Interviewer: A phenylalanine sits in a loop at the binding site of this target, a variant SH3 domain protein from Sebaldella. How does a minibinder of 89 residues meet it?

The target sequence is: MKVKVNKKHVSEGNFPLFKAGSTILLKDECNEFFAWYSCEIEGYSTYIHEDYFENGKLTADYNPTELDAESGDILEVLLIKNNWLYCRTQNESYGWIPGDNVKTI

The starting binder is: NLVEKHIKELKKVFPGHEFEVSITDSFVALKVLKDGEAVGGASILYSKDPSKGSLVSASPKTKDPKKKAKLKKEMIDFVNKVVEDLYKQ

The two are predicted to dock like this:
């Protein structure tokens, strides 16, 4: 499914692809984004959805990187986790953007 | 109005809960609250063209697998019904 960005999004960081089995230090559930948690993975402070961990470990490879996206950018949506979309850009970059920031085309 | 009848049905599943719904041209989000705390959520990314389908996600706060599956279905049904009503406008 393709979307166009209609509200700019600024990334809060760049993160590596974390591998399944990595230990996470879970912190607080995000009040604004249900089922998303603040956490620490390999010394990085980031966020994770409940579907990516169990018993303090990643259950799948996980990229917490958020997209830097400008209004008018075209993205391919790969999956949805509640209020966030994991997308691929036309330049083959990958990352998360809020669903409220895009419009389907 | 558009969501009120569907909220009434959700109240039967989530008695004593509060609900927040946001709607854009492409996205519907539900938040379920108990005493001001979020205890569930669902979202749907939808196209104005119904033939292009939708992407849906729901996360009820429960550890019981049977209860989780039931509540997930109810929350997914809610966001789908809202989108169905949007198509009728």
């Amino acid at each position: 499914m393709k979307v166009k960005v209609n509200k700019k999004h600024v990334s809060e960081g760049n993160f590596p692809l974390f591998k399944a089995g990595s230990t996470i230090l879970l912190k607080d559930e995000c009040n604004e984004f249900f089922a998303w948690y603040s956490c620490e993975i390999e010394g990085y402070s980031t966020y994770i959805h409940e579907d990516y961990f169990e018993n303090g470990k990643l259950t799948a490879d996980y990229n917490p990187t958020e997209l830097d996206a400008e209004s008018g950018d075209i993205l391919e949506v790969l999956l949805i986790k509640n209020n966030w979309l994991y997308c691929r850009t036309q330049n083959e970059s990958y990352g998360w953007i809020p669903g409220d920031n895009v419009k389907t085309i | 109005n558009l969501v009120e009848k569907h909220i009434k049905e959700l109240k039967k599943v989530f008695p004593g809960h509060e609900f927040e719904v946001s709607i854009t041209d492409s996205f519907v989000a539900l938040k379920v609250l108990k005493d001001g705390e979020a205890v569930g959520g669902a979202s749907i990314l939808y196209s104005k063209d119904p033939s292009k389908g939708s992407l849906v996600s729901a996360s009820p706060k429960t550890k019981d697998p049977k209860k989780k599956a039931k509540l997930k279905k109810e929350m997914i049904d809610f966001v789908n019904k809202v989108v169905e009503d949007l198509y009728k406008q």

Designer: That residue, target F34, lies against binder S59 and K61. Elsewhere, binder L45 rests among target M1, V3, V77, L85 and T104, and binder S43, S57 and S59 hydrogen-bond to target N82. All structures and binding effects here are computed, and only experiments could confirm them. Each variant is compared with the best design so far, and its replacements are kept only if it is predicted to do better.

Interviewer: What does F27A/K48Y do?

Designer: It is predicted to leave binding about the same. F27, on the binder's second strand, lies against target N83 and G99, while K48, in a loop, grazes target T104. Neither replacement keeps a steady contact, and binder S43 trades its contacts with target N82 and N83 for a hydrogen bond to the N83 backbone. The aromatic ring seems dispensable, at least in this pairing.

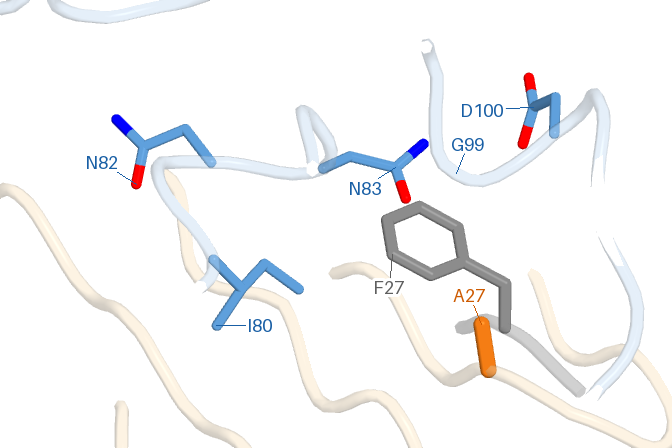
F27A beside target I80, N82, N83, G99 and D100, with the old side chain gray, the new one orange and target residues blue. In every panel, a dashed line is a polar contact in that particular model; the text goes by what most predictions agree on, which may be fewer bonds.

Interviewer: And S54K, on the fourth strand?

Designer: Predicted binding hardly moves. Serine and lysine both just brush target M1, so the added length and charge find no partner, although binder D25 settles against target K103.

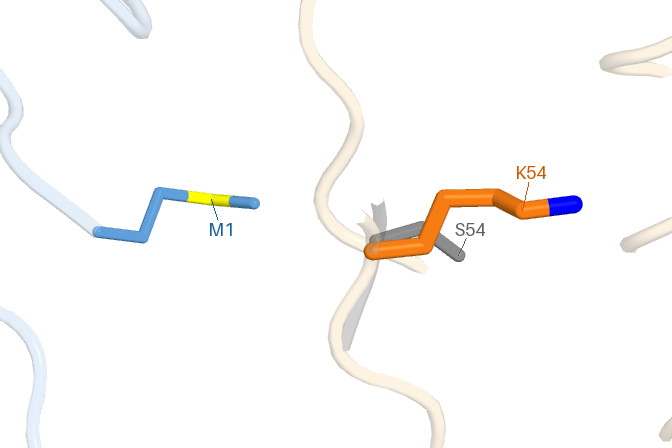
S54K near target M1.

Interviewer: What about L2N?

Designer: No real change is predicted. This loop position near the binder's N-terminus makes no steady target contact, whether hydrophobic or polar. Binder D25 again gains contact with target K103.

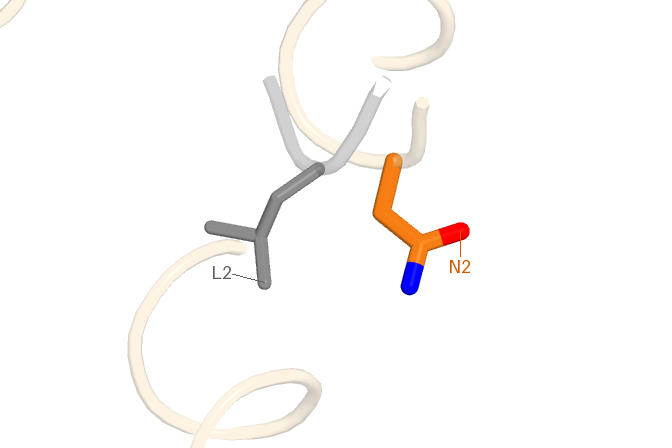
L2N, with no target residue close enough to show.

Interviewer: How does V56A/L86F fare?

Designer: It comes out about level in predicted binding. On the fourth strand, valine and alanine alike only skim target I80, and position 86, in the second helix, stays off the target. Binder S43 loses its hydrogen bond to target N83 at no evident cost.

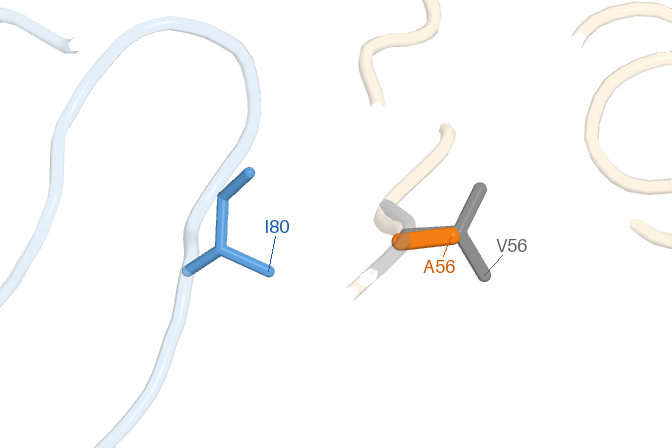
V56A near target I80.

Interviewer: What happens with A42S, on the third strand?

Designer: Binding is predicted to stay much as it is. Serine, like alanine, only grazes target N82. The binder gives up the S43 hydrogen bond to target N83 and the K68 salt bridge to target E50, which suggests neither is essential.

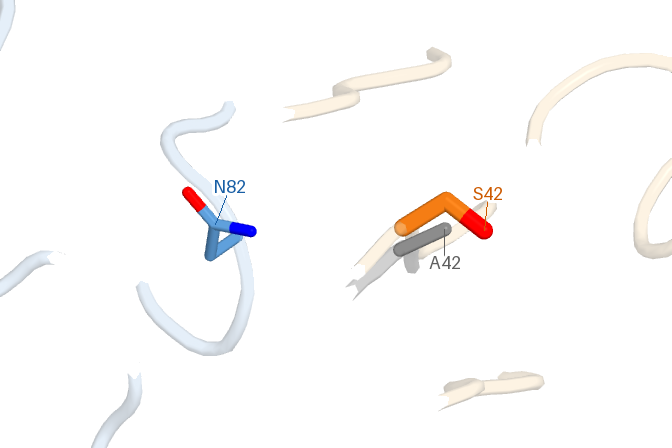
A42S near target N82.

Interviewer: And P60L, on the fourth strand?

Designer: This is predicted to improve binding, and it becomes the best design so far. Proline makes no steady target contact, whereas leucine lightly touches target F34 and E50. Binder L45 gains contact with target I80, while binder S26 and F27 draw away from target K103 and N83, respectively. Proline lacks a backbone NH and fits strands poorly, so the benefit may come more from a settled strand than from leucine's faint contacts.

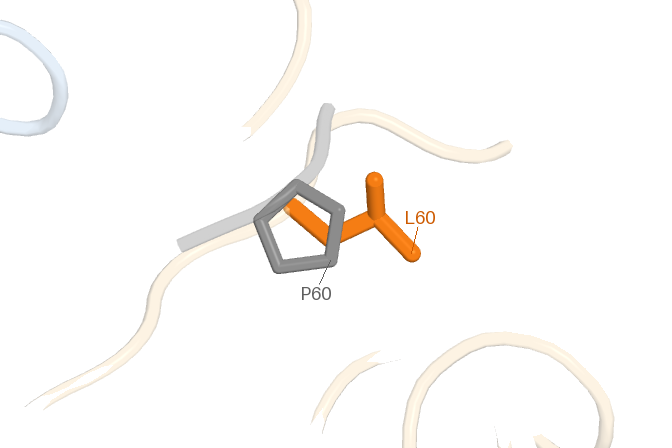
P60L, with no target residue close enough to show.

Interviewer: With L60 in place, what does Y46L do?

Designer: The replacement is predicted to impair binding. Either residue at this third-strand position makes a backbone hydrogen bond to target T104. However, binder S26 loses packing and a hydrogen bond with T104, and binder S43 loses its bond to the target N82 backbone. New contacts from binder K48 to target T104 and I105 do not compensate. The tyrosine ring may help hold the surrounding binder residues in position.

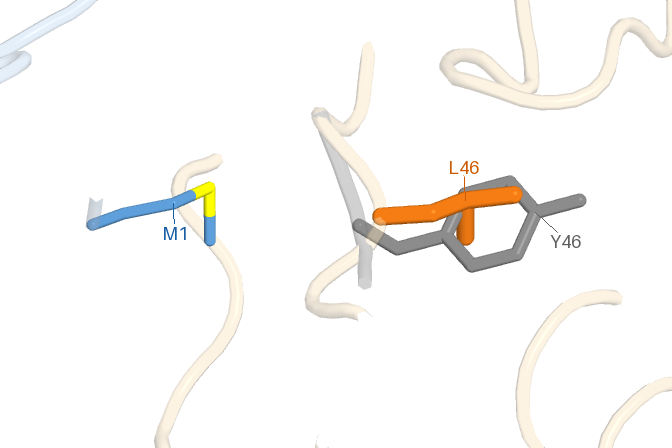
Y46L near target M1.

Interviewer: How about S57Q?

Designer: The prediction is essentially unchanged. From the fourth strand, glutamine does what serine does, resting on target I80 and K81 and hydrogen-bonding to the N82 backbone. Binder K52 also gains contact with target I105. There seems to be room for a longer polar side chain, but no reward.

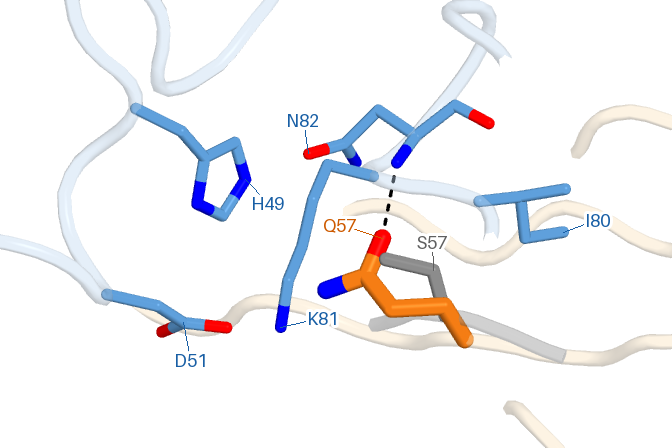
S57Q among target H49, D51, I80, K81 and N82.

Interviewer: What comes of A38L/G53Y?

Designer: Together they are predicted to impair binding. On the third strand, leucine lies against target F34 just as alanine does. In the loop, tyrosine turns glycine's faint touch on target M1 into packing and a backbone hydrogen bond. Despite some other gains, binder L45, K52 and S59 lose their links to target I80, I105 and H49, respectively. Either replacement could be responsible.

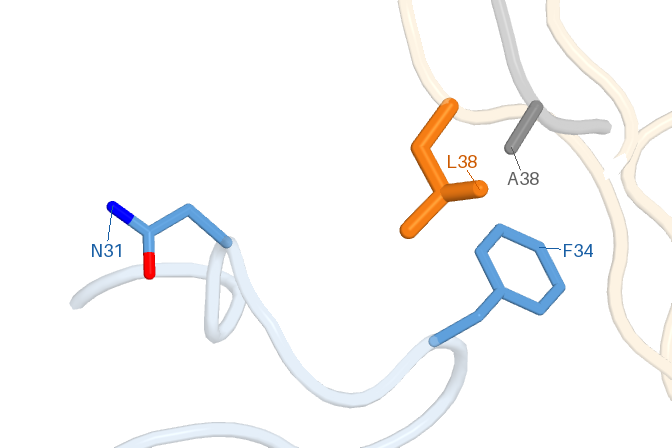
A38L beside target N31 and F34.

Interviewer: And A38S on its own?

Designer: The predictions have it impairing binding. Alanine's packing against target F34 dwindles to a light touch on F34 and N31, and binder L45 and S59 again lose target I80 and H49. A small nonpolar side chain may suit the aromatic ring best, which would fit the leucine variant too.

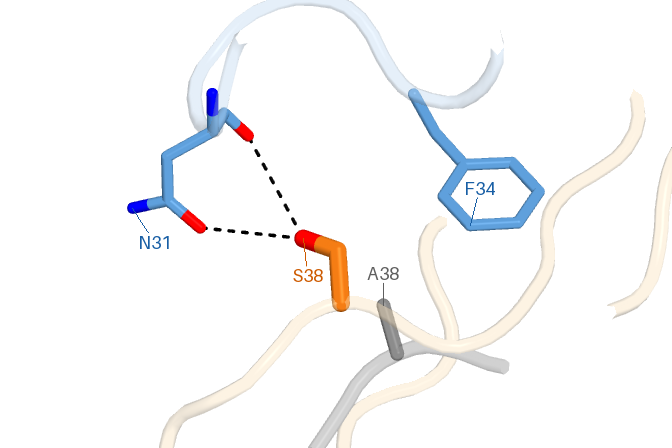
A38S beside target N31 and F34.

Interviewer: What does D25T do?

Designer: It has little predicted effect on binding. The aspartate in this binder loop forms a salt bridge with target K103, while threonine merely brushes K103 and T104. Exposed salt bridges often contribute little because water competes for both charges, and that may apply here.

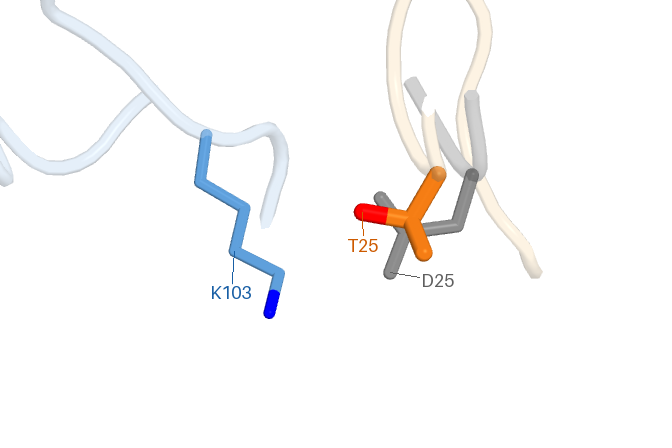
D25T near target K103.

Interviewer: And K52Q, in another binder loop?

Designer: Binding is predicted to improve, so Q52 joins L60 in the best design so far. Lysine's hydrogen bond to the target I105 backbone disappears, and glutamine only grazes target M1. Binder S47 now bonds to that backbone instead, so the gain may reflect a better-seated loop.

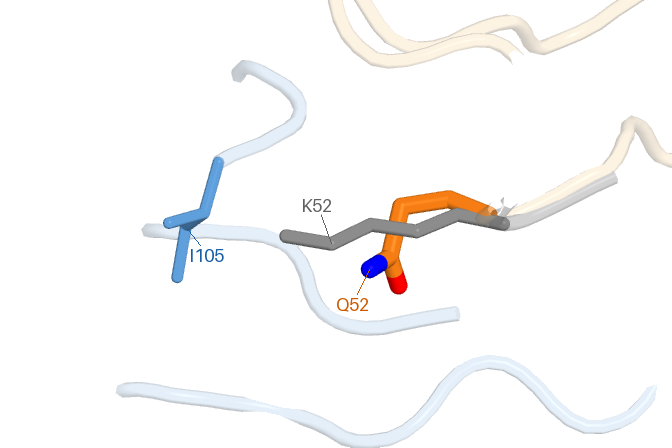
K52Q near target I105.

Interviewer: What about reversing a charge with E37K?

Designer: Predicted binding holds steady. Neither side chain at this third-strand position makes a lasting target contact, so the charge appears to matter little.

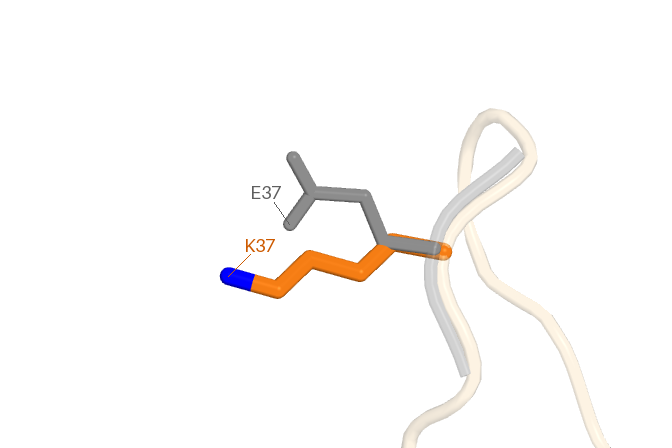
E37K, with no target residue close enough to show.

Interviewer: How does Q52K/Y87R turn out?

Designer: The pair is predicted to improve binding and is carried forward. The restored lysine just touches target M1 and I105, and position 87, in the second helix, has no steady target contact before or after. Binder T24 gains packing on target D100, and binder D25 packs on target K103 and hydrogen-bonds to N6. Meanwhile, binder L45, S47 and S59 lose their links to target I80, I105 and H49, respectively, so those losses need not be harmful. The sequence differs from the earlier P60L design only by Y87R, which points to an indirect benefit from arginine, though the contacts do not reveal how.

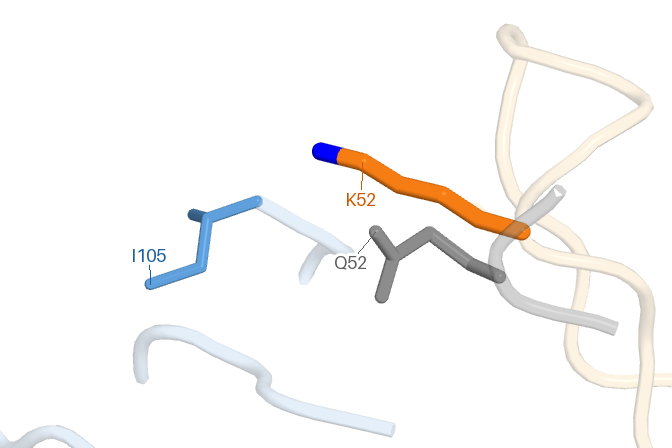
Q52K near target I105.

Interviewer: What does S47V do?

Designer: It is predicted to impair binding severely. Serine in this loop only skims target T104, while valine presses against both T104 and M1. Farther off, binder D25 loses its hydrogen bond to target N6, and binder F27 loses contact with target I80. A branched, nonpolar side chain may crowd this spot and shift the binder.

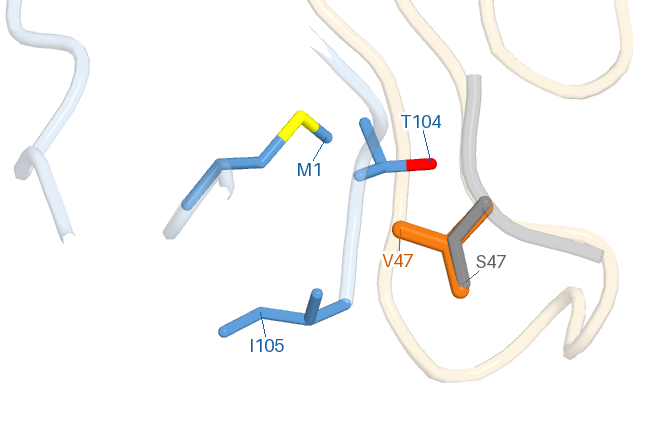
S47V beside target M1, T104 and I105.

Interviewer: And S47D?

Designer: Here predicted binding stays roughly level. Aspartate turns serine's light touch into packing and a hydrogen bond with target T104. Taken with valine, this suggests that the position accepts a somewhat larger side chain if it is polar.

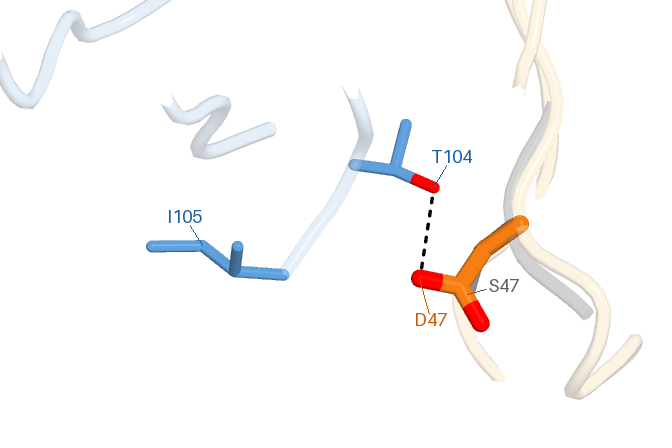
S47D beside target T104 and I105.

Interviewer: What about I44Y/L55I?

Designer: This variant is predicted to impair binding by a wide margin. On the third strand, tyrosine loses isoleucine's slight contact with target I80. On the fourth, I55 keeps leucine's contacts with target V77 and I80 and adds M1 and L79. Binder T24 leaves target D100, and binder D25 trades its contacts with target N6 and K103 for a K103 salt bridge. Tyrosine's bulk or isoleucine's branching could distort the sheet, but their effects cannot be separated.

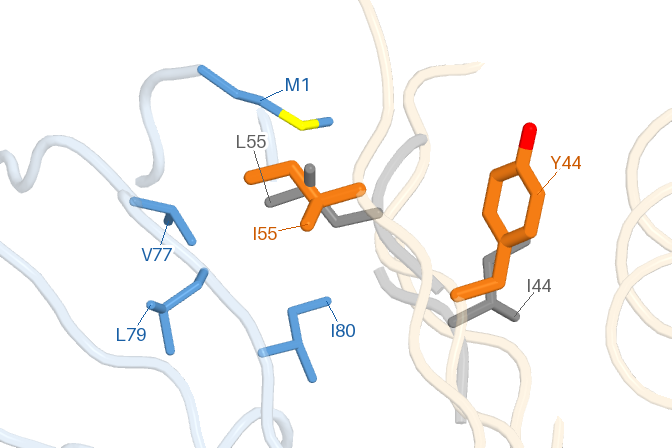
I44Y/L55I with target M1, V77, L79 and I80.

Interviewer: Which design is best overall?

Designer: The one carrying P60L/Y87R. It is predicted to bind far better than the starting design, and its interface is modelled with confidence.

Its sequence is: NLVEKHIKELKKVFPGHEFEVSITDSFVALKVLKDGEAVGGASILYSKDPSKGSLVSASLKTKDPKKKAKLKKEMIDFVNKVVEDLRKQ

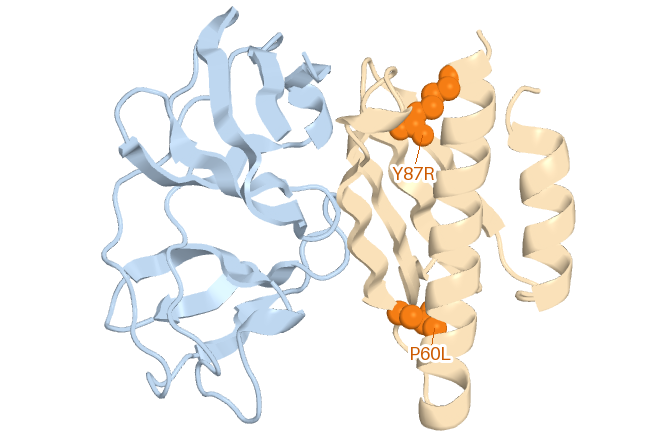
The final complex, with the target pale blue, the binder pale orange and the side chains that differ from the start as orange spheres.

Interviewer: So what does this target want from a binder?

Designer: The predictions favor a sheet that combines hydrophobic packing with hydrogen bonds. Binder L45 covers target M1, V3, V77, L85 and T104, and binder L55 covers target V77 and I80. Polar side chains at binder 43, 57 and 59 bond to target N82, while binder S26 and the Y46 backbone hold target T104. Around target F34 sit binder A38, S59 and K61, the last also pairing with target E29. Several of these positions are never varied, so their roles rest on the modelled structure alone.

Within the binder, the predictions favor alanine at 38, tyrosine at 46, a small polar residue at 47, leucine over proline at 60 and arginine at 87. They argue against serine at 38, leucine at 46, valine at 47 and the pairs A38L/G53Y and I44Y/L55I. Extra contact at one position is no reliable guide, since the favored replacements seem to act mainly through how the rest of the binder sits on the target.